The target was ShcF, a type III secretion chaperone from Pseudomonas. The site on it combined a stretch of β-strand, parts of two helices and the neighbouring loops, one of them rich in proline. The binder was a 115-residue nanobody, mutated in successive rounds, each starting from and compared with the best design so far, the template. All structures and binding effects described here, however plausible, were computed rather than measured.

Target sequence: MKTNFDRWVDALIARYKLPTPPGKQFEDEVYRFMVNDDIPVKIYGERDGCIYLHSTLGAYQDKYEGFSRELLQANDFSLKKTCLILGLDNQYNLILHARLLPADIEGAQGVASFEHFIDSSSAIKNHFNLK

Starting nanobody: EVQLVESGGGLVQAGESLRLSCAASGSISGISSYGWYRQPPGKQREGVAAIGDRNISQYAESVKGRFAISKANAKNTVYLQMNSLRPEDTAVYYCKVEDDKQPYWGQGTQVTVSS

Residues are numbered sequentially along each chain, not by an antibody scheme. In the starting model, the nanobody met the site mostly through its second complementarity-determining region (CDR2), which lay beside target residues Arg32 to Asn36 and Tyr16 to Pro19.

In the first round, Asp53Gln in CDR2 made the modelled interaction stronger. Both residues formed a backbone hydrogen bond with target Tyr16 and rested against Tyr16 and Lys17, but glutamine gave up the salt bridge to Lys17. Binder Tyr59 also lost its packing against target Met34. These contacts did not explain the gain, although they suggested that position 53 needed no negative charge. The variant became the template.

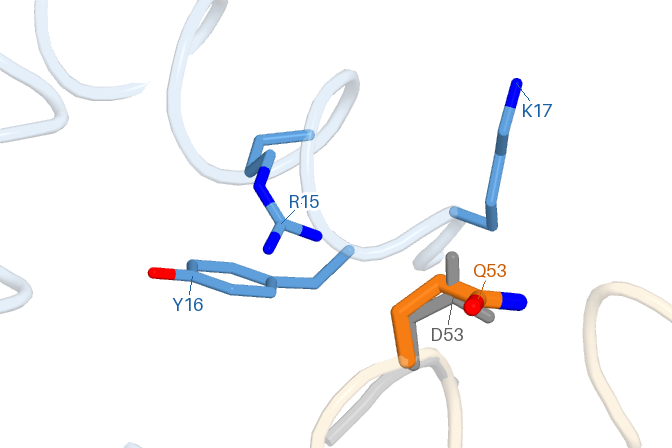
Asp53Gln beside target Arg15, Tyr16 and Lys17, with the old side chain in gray, the new one in orange and target residues in blue. Each close-up shows one of several predicted models, with close polar atoms joined by dashes; some don't hold up in repeat predictions, and the text doesn't count them.

Gln58Trp, also in CDR2, left the predicted stability about the same. Glutamine had touched target Leu18 and Phe33 and hydrogen-bonded to the Arg32 backbone. Tryptophan instead lay against target Thr20, Pro21 and Pro22 and bonded to the Pro19 backbone. Elsewhere, target Lys17 gained a salt bridge with Asp100 in CDR3 and lost its packing with binder Ser33. Aromatic rings pair well with prolines, but gains and losses apparently balanced, and the template was unchanged.

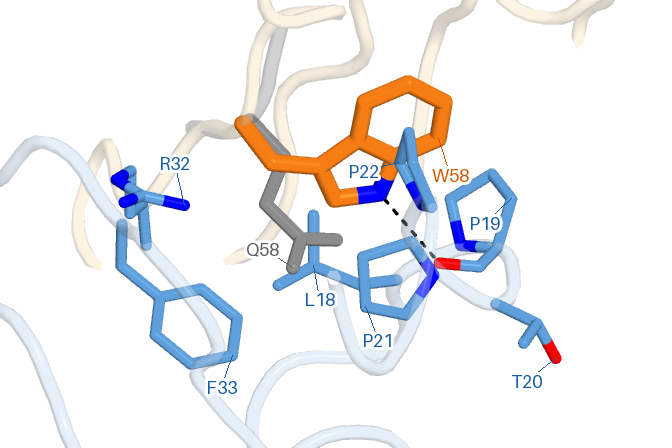
Gln58Trp with target Leu18 to Pro22, Arg32 and Phe33.

The third round introduced Ser33Thr in CDR1, with no appreciable effect on the modelled interaction. Threonine, which also carries a hydroxyl, preserved the hydrogen bond to the backbone of target Lys17 but no longer packed against that residue. Binder Gln58 lost its bond to the target Arg32 backbone. The mutation was not adopted in this round.

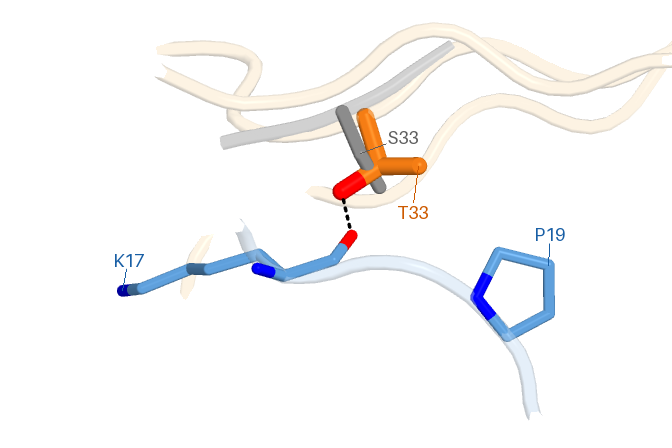
Ser33Thr near target Lys17 and Pro19.

Ser33Thr, Ile56Val and Gln58Trp, made together, were predicted to stabilize the complex. In CDR2, Val56 kept the contacts of isoleucine with target Tyr16 and Phe33 and added Leu18. Trp58 covered the target loop from Leu18 to Pro22 and again bonded to the Pro19 backbone, while Thr33 held the backbone of target Lys17. The salt bridge from binder Asp100 to Lys17 reappeared, and framework Lys64 came against target Arg32. Since two of the mutations had been neutral alone, the smaller valine may have helped the tryptophan settle, but no single change could be credited. All three entered the template.

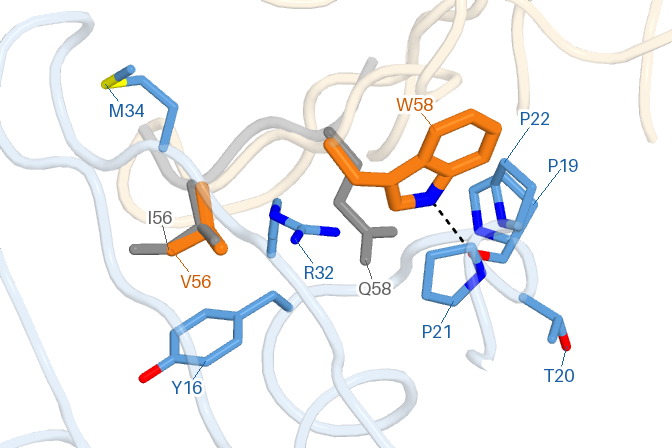
Gln58Trp and Ile56Val with target Tyr16, Pro19 to Pro22, Arg32 and Met34.

The next round combined Asn55Gln, Val56Pro and Tyr59Arg in CDR2, and the modelled interaction became far weaker. The variant could not be placed reliably on the target, so its contacts were unknown. In the template, Asn55 hydrogen-bonded with target Asn36, Val56 sat among hydrophobic side chains, and Tyr59 only grazed the surface. Proline lacks an amide hydrogen and restricts the backbone, so it may have distorted this segment, though its effect was not isolated. The mutations were discarded.

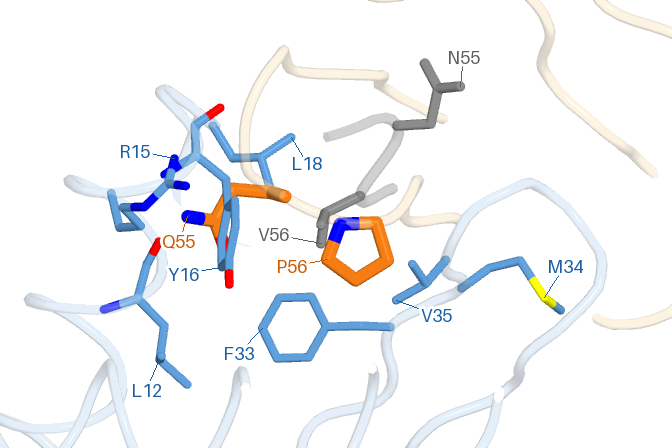
Asn55Gln and Val56Pro, laid onto the template's pose, near target Tyr16, Leu18 and Phe33 to Val35.

Arg54Leu, in CDR2, was predicted to destabilize the complex severely and was rejected. Arginine had leaned on target Tyr16 and formed salt bridges with Glu115 and Asp119 on a target helix, despite the nearby positive charge of target Arg15. No dependable binding geometry emerged for the variant. Leucine is shorter and uncharged, which made loss of the salt bridges the likely cause.

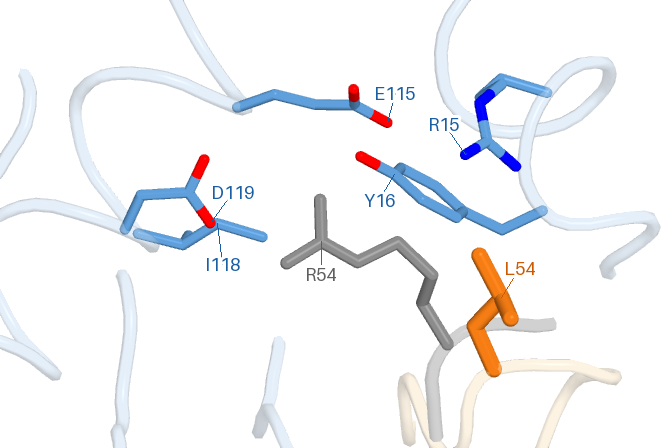
Arg54Leu, superimposed on the template's pose, with target Arg15, Tyr16, Glu115, Ile118 and Asp119.

With Tyr59Asp, the modelled interaction grew stronger. Tyrosine had made only marginal contact with target Pro22, Met34 and Asp37, whereas aspartate engaged target Arg32 through a salt bridge and a hydrogen bond from its own backbone. Binder Val56 also extended its packing to target Val35. A small acidic residue apparently suited this basic neighbour better than a loosely placed ring, and Asp59 was carried forward.

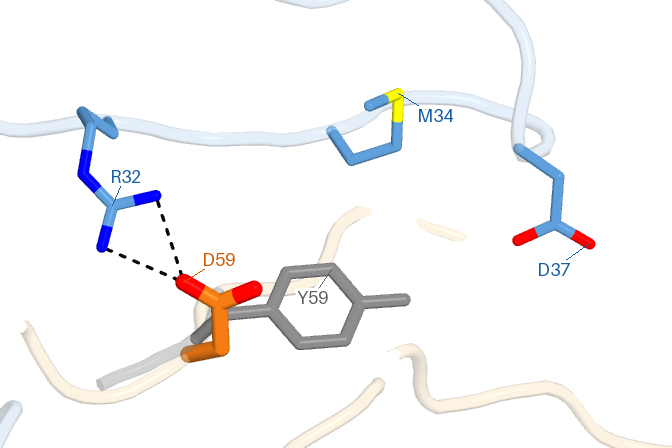
Tyr59Asp beside target Arg32, Met34 and Asp37.

In the eighth round, Gln53Ala, Asn55Gly and Asp59Pro together weakened the modelled interaction. Ala53 and Gly55 retained their backbone bonds to target Tyr16 and Asn36, respectively. However, alanine lost the packing against target Lys17 and a hydrogen bond that Gln53 by then made to target Arg15, and glycine lost the remaining contacts with Asn36. Pro59 scarcely reached target Arg32. Backbone pairing seemed unable to compensate for the missing polar side chains, although the cost could not be divided among them. The template was retained.

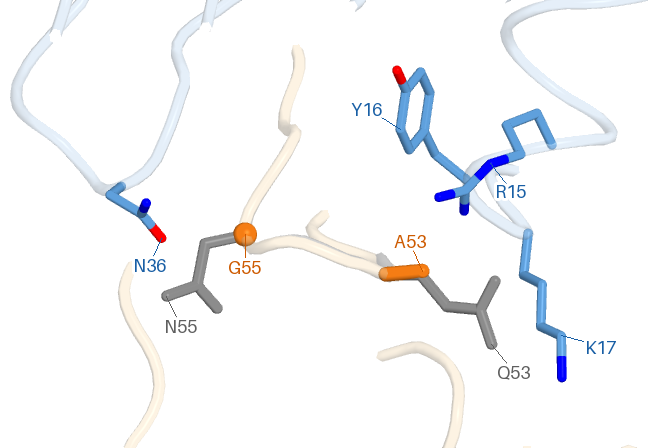
Gln53Ala and Asn55Gly with target Arg15, Tyr16, Lys17 and Asn36.

Ser32Arg in CDR1 made little difference to predicted stability. Like serine, arginine touched target Lys17, but it brought a like charge close, and the salt bridge between that lysine and binder Asp100 disappeared. This tolerance suggested that the bridge contributed little. Serine stayed in the template.

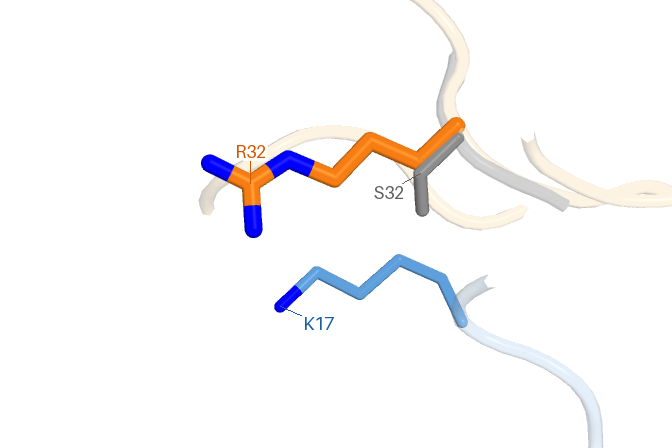
Binder mutation Ser32Arg next to target Lys17.

Ile51Gly, Gly52Met and Asp59Tyr were then combined in CDR2 and were predicted to destabilize the complex greatly. The model gave no trustworthy placement for this variant. In the template, Ile51 and Gly52 only brushed target Leu18, with Gly52 also near Tyr16, so removing one side chain and adding a bulky one may have disturbed the shape of CDR2 itself. Tyrosine also could not replace the salt bridge to target Arg32. These explanations could not be separated, and none of the mutations was kept.

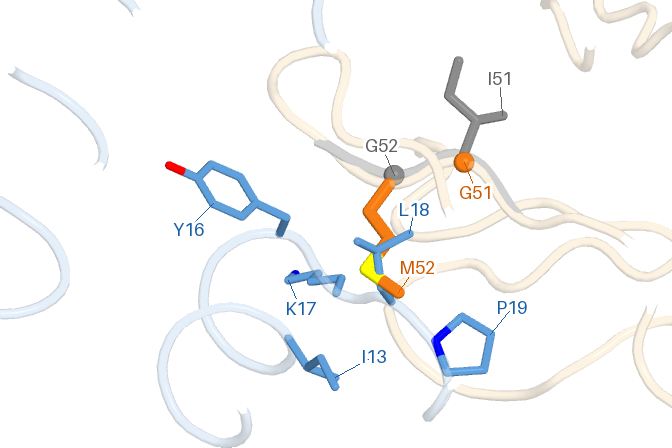
Gly52Met and Ile51Gly, laid onto the template's pose, near target Ile13 and Tyr16 to Pro19.

Gln53Pro gave a weaker modelled interaction and was set aside. Proline still lay against target Tyr16 and Lys17, but the backbone bond with Tyr16 and the hydrogen bond to Arg15 were gone, and binder Val56 lost contact with target Leu18. Aspartate, glutamine and alanine had all supported that backbone bond, so the constrained ring probably fitted poorly at the end of this target helix.

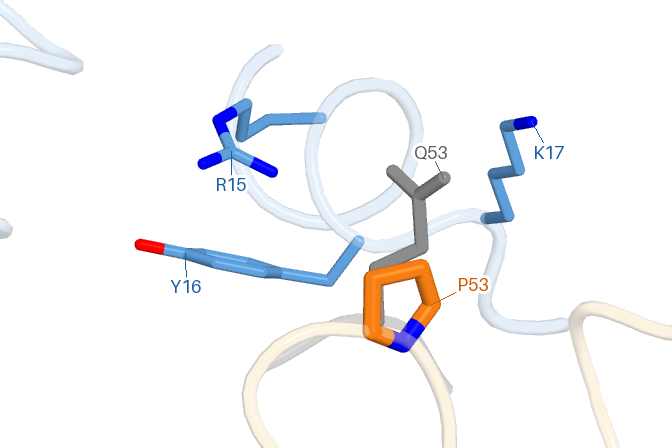
Gln53Pro beside target Arg15, Tyr16 and Lys17.

The reversion Val56Ile left the modelled interaction essentially unchanged. Isoleucine contacted target Tyr16, Phe33 and Val35, as valine had, but not Leu18. Either β-branched side chain therefore appeared to suit this hydrophobic patch, which argued against valine alone having produced the gain in the fourth round. The template kept Val56.

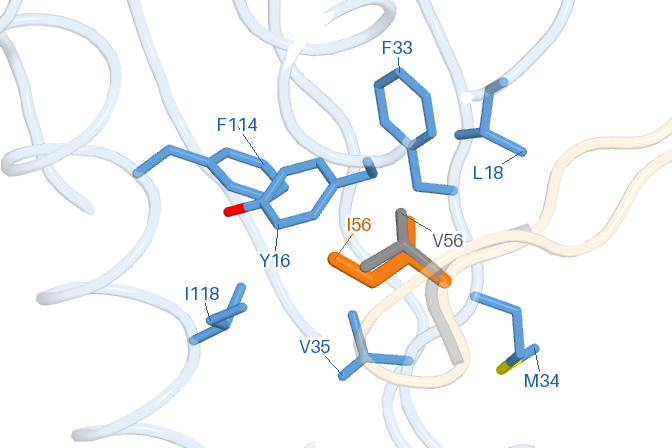
Val56Ile among target Tyr16, Leu18, Phe33 to Val35, Phe114 and Ile118.

After Ser57Tyr in CDR2, the modelled interaction was much weaker. Tyrosine maintained the backbone pairing with target Met34, added packing against Met34 and Asp37, and hydrogen-bonded to Asp37. The bond from the serine hydroxyl to the Met34 backbone was lost, as was the contact of binder Val56 with target Leu18. That contact had seemed dispensable in the preceding round, so the missing hydroxyl bond or the bulk of the ring was the likelier cause, though the contacts did not fully explain so large an effect. Serine was retained.

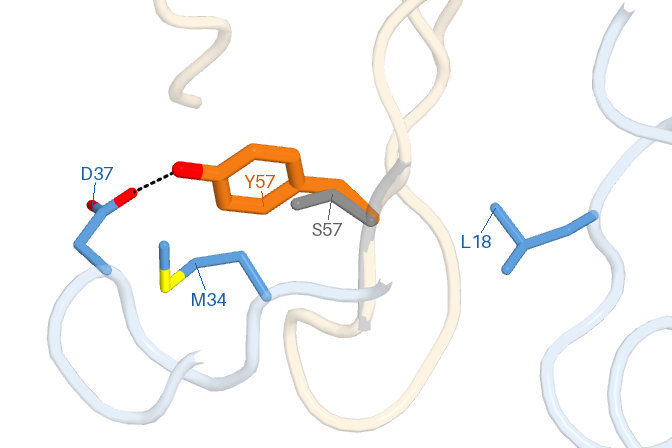
Ser57Tyr with target Leu18, Met34 and Asp37.

Arg54Ile was predicted to destabilize the complex markedly and was not kept. Isoleucine still rested on target Tyr16, but the salt bridges to Glu115 and Asp119 were absent. Together with the leucine result, this implied that hydrophobic contact could not substitute for charge pairing at position 54.

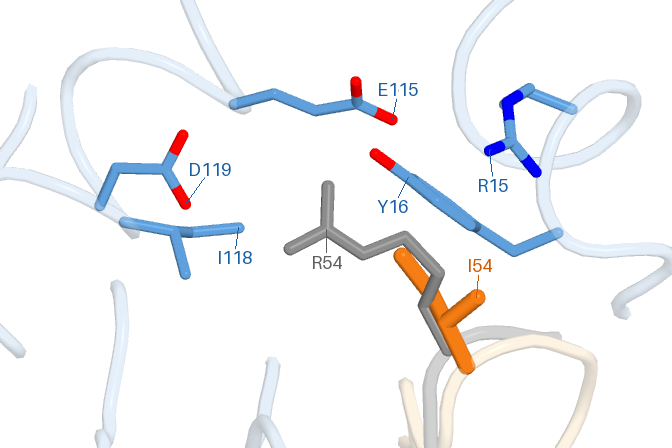
Arg54Ile with target Arg15, Tyr16, Glu115, Ile118 and Asp119.

Ser32Thr in CDR1 neither strengthened nor weakened the modelled interaction appreciably. Threonine touched target Lys17 just as serine did, and its extra methyl group found no new partner. As with arginine, the position appeared permissive, and the template stood.

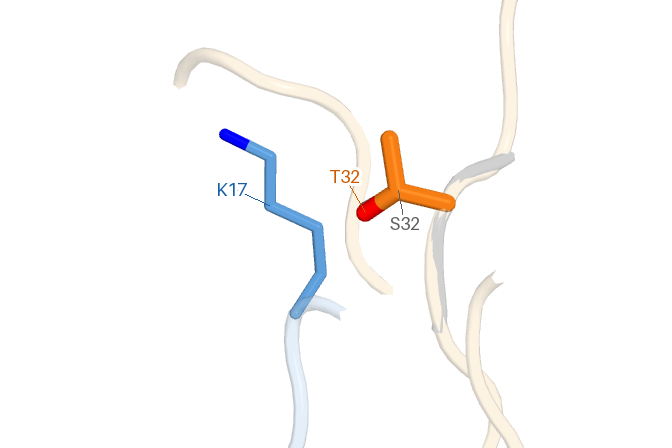
Binder mutation Ser32Thr next to target Lys17.

The best design overall was thus the template from the seventh round, carrying Ser33Thr, Asp53Gln, Ile56Val, Gln58Trp and Tyr59Asp. Its modelled interaction was far stronger than that of the starting nanobody, and its interface was predicted with confidence.

Final nanobody: EVQLVESGGGLVQAGESLRLSCAASGSISGISTYGWYRQPPGKQREGVAAIGQRNVSWDAESVKGRFAISKANAKNTVYLQMNSLRPEDTAVYYCKVEDDKQPYWGQGTQVTVSS

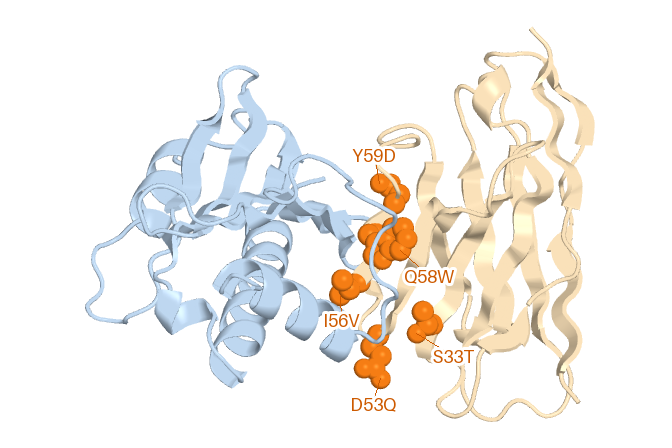
The final complex, with the target in pale blue, the binder in pale orange and side chains that differ from the start as orange spheres.

Against ShcF, the predictions favored an interface carried by CDR2, with the backbone at binder positions 53, 55 and 57 hydrogen-bonded to target Tyr16, Asn36 and Met34, respectively. The clearest side-chain preferences were for arginine at 54, facing target Glu115 and Asp119, and for a small hydroxyl-bearing residue at 57. The models also favored neutral, polar glutamine at 53 and an acidic residue at 59, opposite target Arg32, while valine or isoleucine at 56 served the hydrophobic patch. Tryptophan at 58 covered the proline-rich loop but accompanied a gain only in combination, and Asn55 was never tested alone. Binder positions 32 and 33 tolerated the substitutions tried. The predictions disfavored aliphatic replacements at 54, a bulky ring at 57, proline at 53, and the combinations that introduced proline or glycine elsewhere in CDR2.